# Tuning a nanobody against a bacterial DUF5675 domain-containing protein

Target: MKRYVNIFRTKRSDHGTEGILSVGNFSCFTLELPWKDNQPNISCIPEGTYPVSIRISPKYNKVYHVSNVEGRKHILIHSGNLAGNVSKGLKTHVQGCILLGKYRGILVNQKAVLYSRPTVSAFMLFLDFEPFELIIHEAF

Starting nanobody: EVQLVESGGGQVETGGSLRLSCQASGSTRKLITEAWFRQRPGKEREFVATIQRPDGYPTYGSSVKGRFTISRDNAKSTVYLQMNSLKPEDTAVYYCYAKRGKKHSWGQGTQVTVSS

Predicted complex (target, then binder):
């Protein structure tokens, strides 16, 4: 059975692209970089539908990897809190990856997602580490 | 392109119920994701509910879980939002959303007003 996971992007600012992840009865908040024309290392990825599967990463061990993103490599769904616009001096924990969190909050005067590591673990367990199709929606 | 038309909005007292409809027309084959969002006065658009094909699993925003139900009638190309136990804070313009491939569509919105 093919499973679809949705991310509805709802707000953009220099603090990042805020969204909501949903699949079945699971949901959480997302945070990605601002949109910068899909430029590597500084932009979130384009809206679209992408295959996602587990990879083994030295840093994250089991981690979901988003494939088939034009012009991009190593896009992961992983733990972290911040995805700010570096060109304006804001901090980021990602170079294009998707962060999950249970709560939205403020860290270092930036919008953030919180409780990220347990949220990523809960998400992966909810899907039983099975592959899925990710649908990213520009829901502004 | 898919065109979406909401209906069923109106005024209702606290505790009442309404059923919103979103009828899709145009190229509706292989719609994968359908959703409801709402926008309260002076607030940003917020997620209400989504329903997914093929398994039909719904997801709800925390403020409406247990009170609202999203459903789909494929024969009529219509998505419904059954809203029960309505509260004044549910007052908003409700928007239907649908995605097909790389394209998405929004409806025009339907006003729901819940009086105290």

The site is a face of target strands carrying Y4, N6, F8, I20, S22, I135 and H137, plus nearby loops and the C-terminal tail. The nanobody meets it with all three CDRs and part of its framework. Numbering is sequential along each chain, with no antibody scheme. All structures here are modeled, so every effect on binding is a prediction.

Substitutions are always in the nanobody, and each mutant is compared with the incumbent, the best design so far.

## 1. T33→V and H104→Y

T33 in CDR1 hydrogen-bonds to target N6 and touches F8 and H137, while H104 in CDR3 rests against target E138. The mutant is predicted to bind worse. V33 keeps both ring contacts and Y104 still meets E138. Valine has no hydroxyl for N6, which may matter, but the two effects cannot be separated.

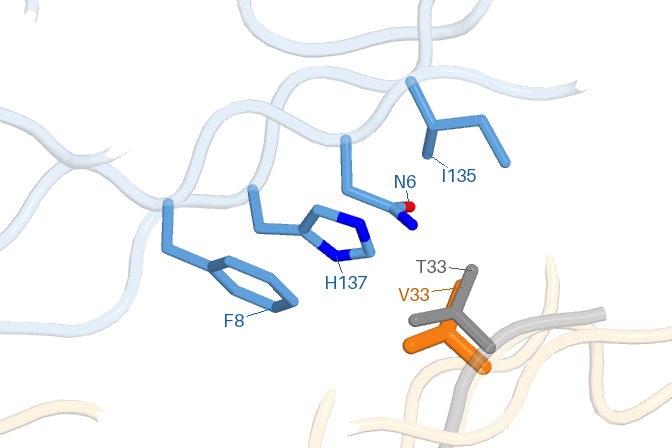
T33→V beside target N6, F8, I135 and H137, with the old side chain gray, the new one orange and the target blue. In every panel, a dashed line is a polar contact in that particular model; some don't hold up in repeat predictions, and the text doesn't count them.

## 2. D55→Q and H104→Y

D55 in CDR2 has no lasting target contact, and H104 touches target E138. This pair is predicted to bind much better and becomes the incumbent.

Q55 reaches target Y4, and the larger Y104 covers both E138 and A139. Nanobody T59 gains a hydrogen bond to target S22, though T33 loses its bond to N6. Broader coverage plausibly helps. Since Y104 also appears in mutant 1, its partner substitution evidently matters.

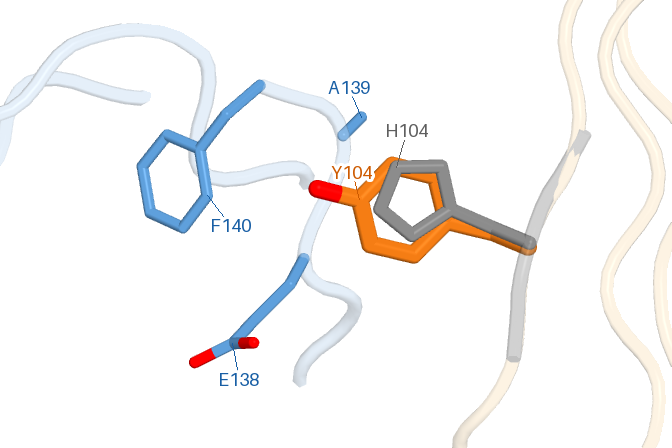
H104→Y near target E138, A139 and F140, with the old binder laid onto the new pose.

## 3. I32→S

I32 in CDR1 touches target I135 in the starting design but has no steady partner in the incumbent. Serine is predicted to bind better and is carried forward.

S32 makes no stable contact either. Nanobody Q52 gains a hydrogen bond to target H137, while K99 loses its salt bridge to target E47. The benefit may be indirect, as the contacts do not clearly explain it.

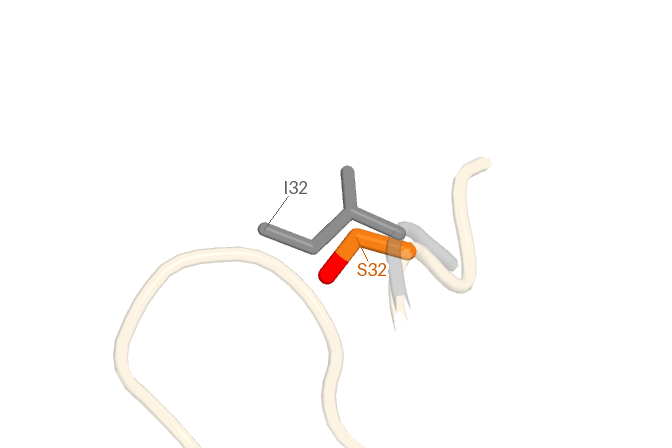
I32→S, with no target residue close enough to draw.

## 4. Y97→D and Y104→R

Both CDR3 tyrosines hold the target's tail. Y97 touches F8 and A139 and hydrogen-bonds to the E138 backbone, while Y104 covers E138 and A139 and bonds to the F140 backbone.

The mutant is predicted to bind far worse, and no reliable binding mode emerges. Trading two rings for charges probably removes too much packing.

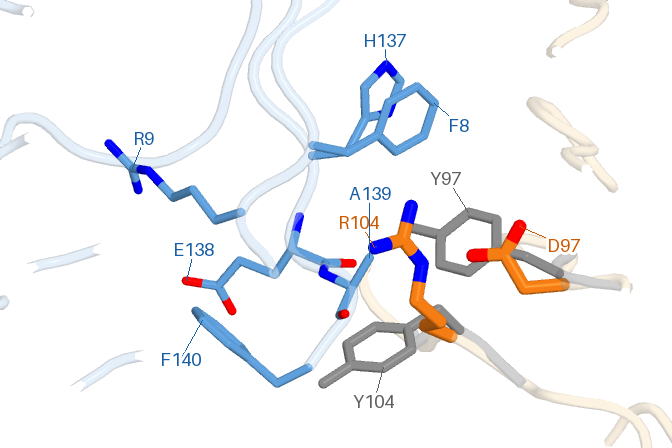
Y97→D and Y104→R laid onto the earlier pose, near target F8 and H137 through F140.

## 5. K99→R and Y104→F

K99 in CDR3 hydrogen-bonds to target H137, and Y104 lies along the tail. Predicted binding is much worse.

R99 forms a salt bridge with target E47 and touches I135 and H137, but the pose shifts and F104 has no steady contact. The tyrosine hydroxyl may anchor the ring, or arginine may pull the nanobody out of position.

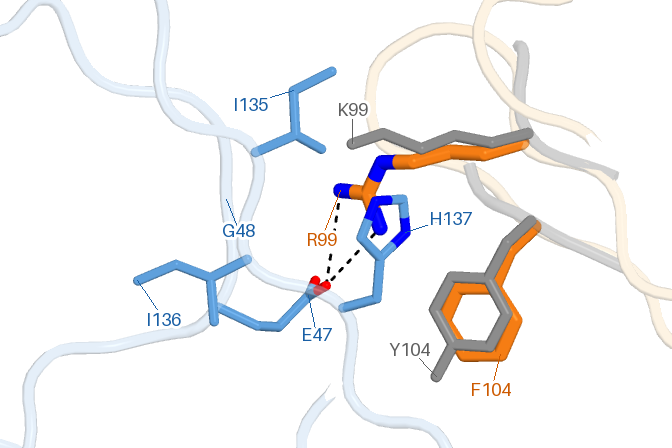
K99→R and Y104→F, with the old binder laid onto the new pose and target E47, I135 and H137 drawn.

## 6. A35→L and K99→H

A35 in CDR1 sits against target F8, and K99 bonds to target H137. Together the substitutions are predicted to bind far worse, leaving the placement uncertain. Leucine may crowd F8, and histidine lacks lysine's reach, so either could be responsible.

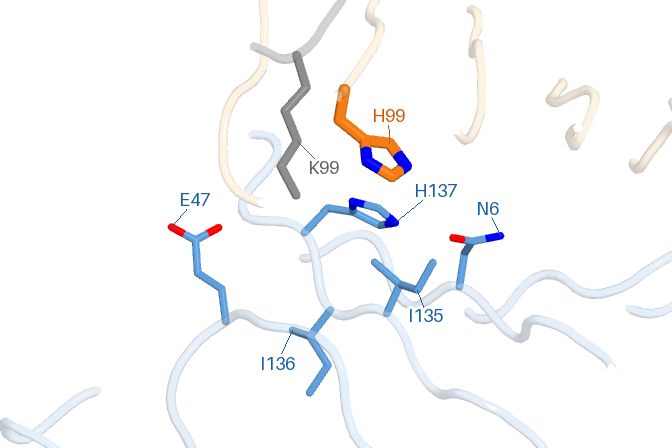
K99→H near target E47, I135 and H137.

## 7. T28→V

T28 in CDR1 makes no persistent target contact. The mutant is predicted to bind about as well, so the incumbent stays. V28 also stays clear of the target, and although nanobody Q52 loses its bond to target H137, that seems to cost little.

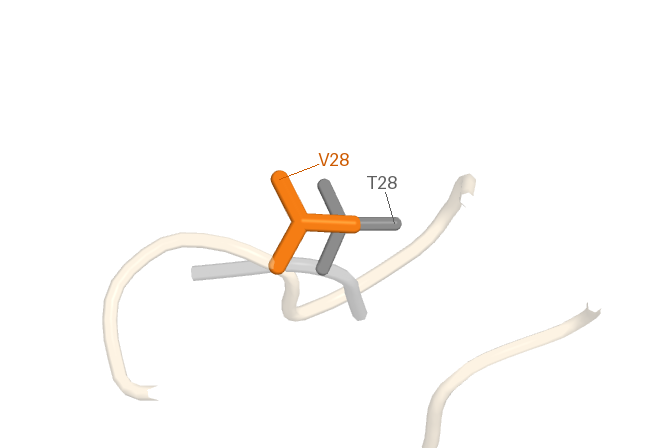
T28→V, with no target residue within drawing range.

## 8. Q52→L and R100→W

Q52 in CDR2 hydrogen-bonds to target N6 and H137, whereas R100 in CDR3 has no steady partner. This mutant is predicted to bind better, and both substitutions are kept.

L52 lies against target Y4 and I135, and nanobody Y57 also gains contact with Y4. Hydrophobic packing may suit this patch more than the two hydrogen bonds do. W100 makes no stable contact, though an indirect contribution remains possible.

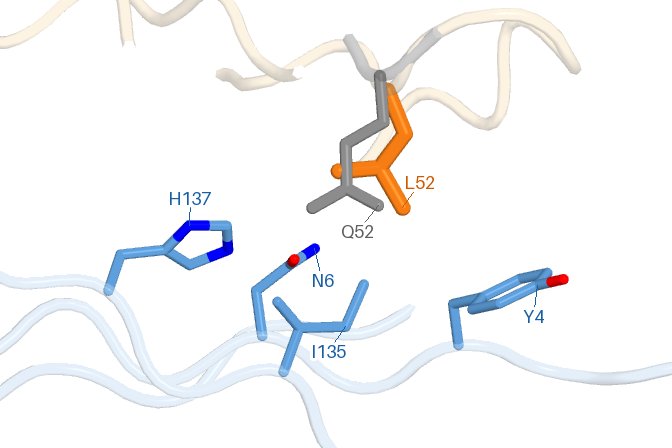
Q52→L among target Y4, N6, I135 and H137.

## 9. T33→A and K99→P

T33 touches target F8 and H137, and K99 both lies against H137 and bonds to it. The prediction is much worse binding.

A33 and P99 only graze H137, and nanobody Y104 loses its bond to the target F140 backbone. The shorter side chains probably leave H137 poorly covered, and proline may also distort CDR3.

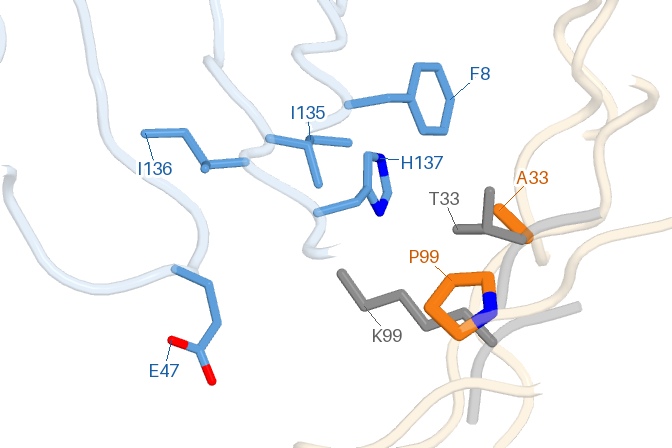
T33→A and K99→P around target F8, I135 and H137.

## 10. L52→M and Y97→R

L52 contacts target Y4 and I135, while Y97 spans target F8 and the tail. The mutant is predicted to bind far worse, with no dependable pose. Methionine is the milder change, so I suspect the charge replacing the ring beside F8.

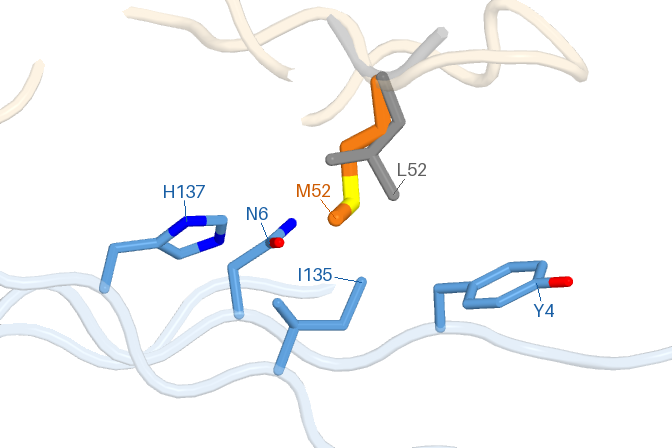
L52→M laid onto the earlier pose, near target Y4, N6, I135 and H137.

## 11. Y97→N and Y104→K

These tyrosines provide packing and two hydrogen bonds to the backbone of the target's tail. Predicted binding is far worse, and the model cannot place the nanobody with confidence. Asparagine and lysine can donate hydrogen bonds, but presumably cannot replace the rings' shape and surface.

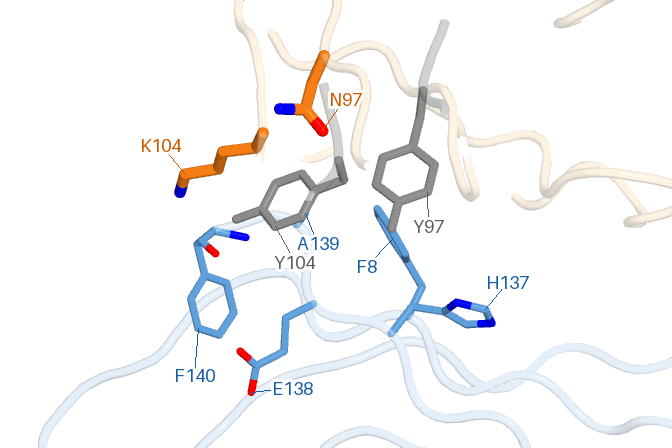
Y97→N and Y104→K beside target F8 and H137 through F140.

## 12. T33→L and Y104→H

T33 meets target F8 and H137, and Y104 reaches from target E138 to F140. This combination is predicted to bind worse.

L33 keeps both contacts. H104 bonds to the E138 backbone but loses tyrosine's packing and its F140 bond. Nanobody R45 and W106 gain bonds to the tail's backbone, apparently too little to offset the smaller ring or the bulkier residue 33.

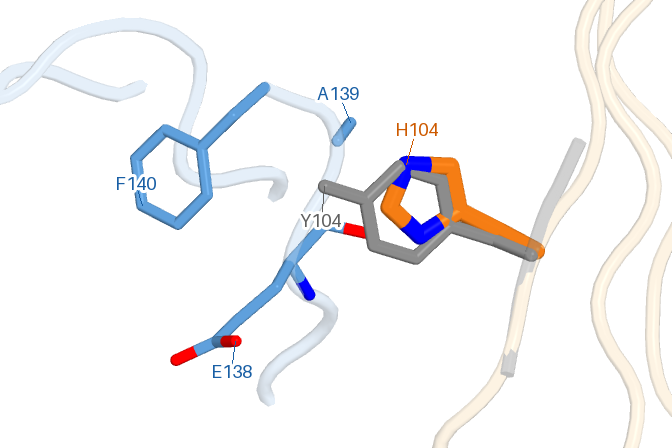
Y104→H beside target E138, A139 and F140.

## 13. T59→L and Y97→L

T59 in CDR2 hydrogen-bonds to target S22 and lies along S22, V23 and G24, while Y97 links target F8 to the tail. The double leucine is predicted to bind much worse and has no well-defined pose. Both positions lose a bonding hydroxyl, which hydrophobic bulk probably cannot make up for.

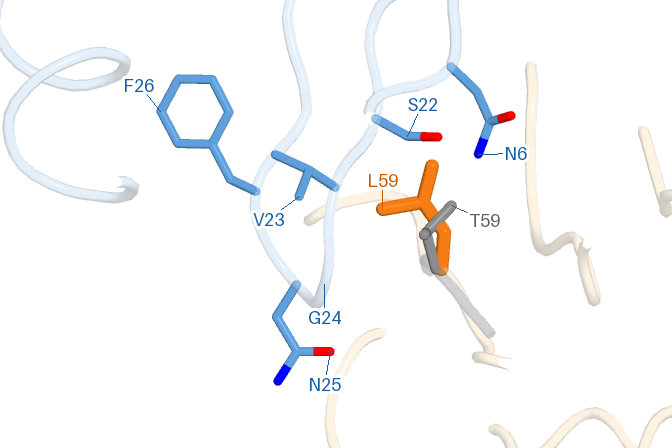
T59→L laid onto the earlier pose, near target N6 and S22 through F26.

## 14. T50→Y and Y104→I

T50 in CDR2 touches target F8, and Y104 covers target E138 and A139. The mutant is predicted to bind far worse, without a trustworthy placement. Tyrosine may be too large for the space beside F8, and isoleucine cannot make the side-chain bond to F140.

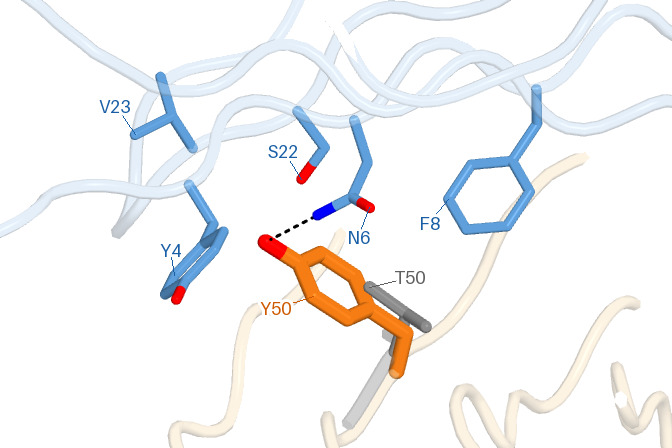
T50→Y near target Y4, N6, F8, S22 and V23.

## 15. L52→Q and T59→I

L52 rests on target Y4 and I135, and T59 bonds to target S22. The pair is predicted to bind much worse.

Q52 regains its N6 bond and touches I135, but loses Y4. I59 keeps threonine's packing without the hydrogen bond, and nanobody S62 loses a backbone bond to target S27. Glutamine serves in earlier incumbents, so the size of the drop suggests that the T59 hydroxyl matters.

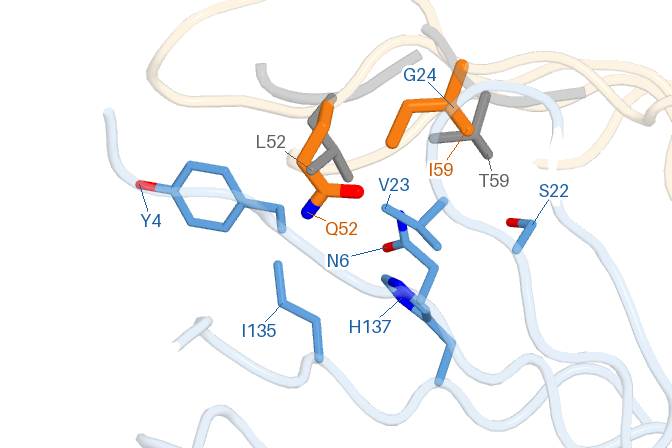
L52→Q and T59→I, with target Y4, N6, S22, G24 and I135 drawn.

## 16. L52→M and Y104→L

L52 bridges target Y4 and I135, while Y104 holds target E138 through F140. The prediction is far worse binding.

M52 retains only I135 and L104 only E138. Nanobody K99 swaps target H137 for a salt bridge to E47. Reduced coverage at both sites is the likely cost.

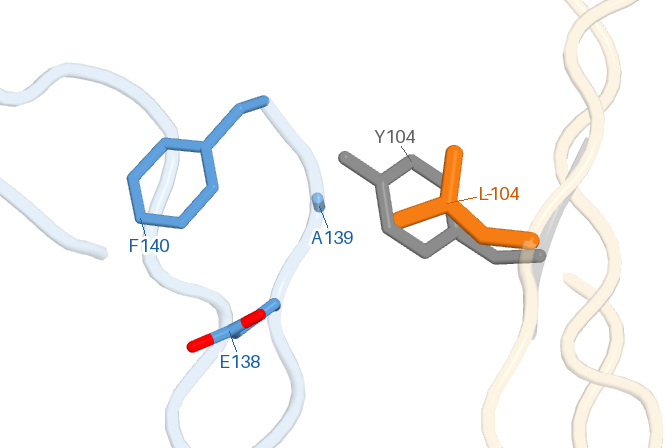
Y104→L beside target E138, A139 and F140.

## What this target wants

The best design is mutant 8, carrying I32→S, Q52→L, D55→Q, R100→W and H104→Y. It has a confidently modeled interface and is predicted to bind much better than the start.

Final nanobody: EVQLVESGGGQVETGGSLRLSCQASGSTRKLSTEAWFRQRPGKEREFVATILRPQGYPTYGSSVKGRFTISRDNAKSTVYLQMNSLKPEDTAVYYCYAKWGKKYSWGQGTQVTVSS

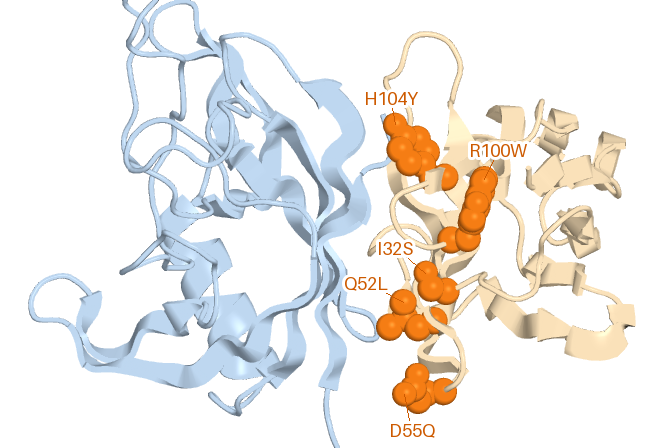
The final complex, with the target pale blue, the nanobody pale orange and the changed side chains as orange spheres.

The predictions favor surrounding target F8 with compact nanobody residues (T33, A35, T50) and aromatic ones (F37, F47, Y97). Along the target's tail they favor tyrosines at 97 and 104, which combine packing with hydrogen bonds to its backbone. They also favor leucine at 52 against target Y4 and I135, threonine at 59 for target S22, and lysine at 99 for target H137. Framework E44 adds salt bridges to target K11 and R104, but its contribution is untested.

Avoid replacing either tyrosine, enlarging 35 or 50, or losing the hydroxyl at 33 or 59. A salt bridge from 99 to target E47 does not by itself signal better predicted binding. These cautions come from paired substitutions, so the blame on any single position remains an inference.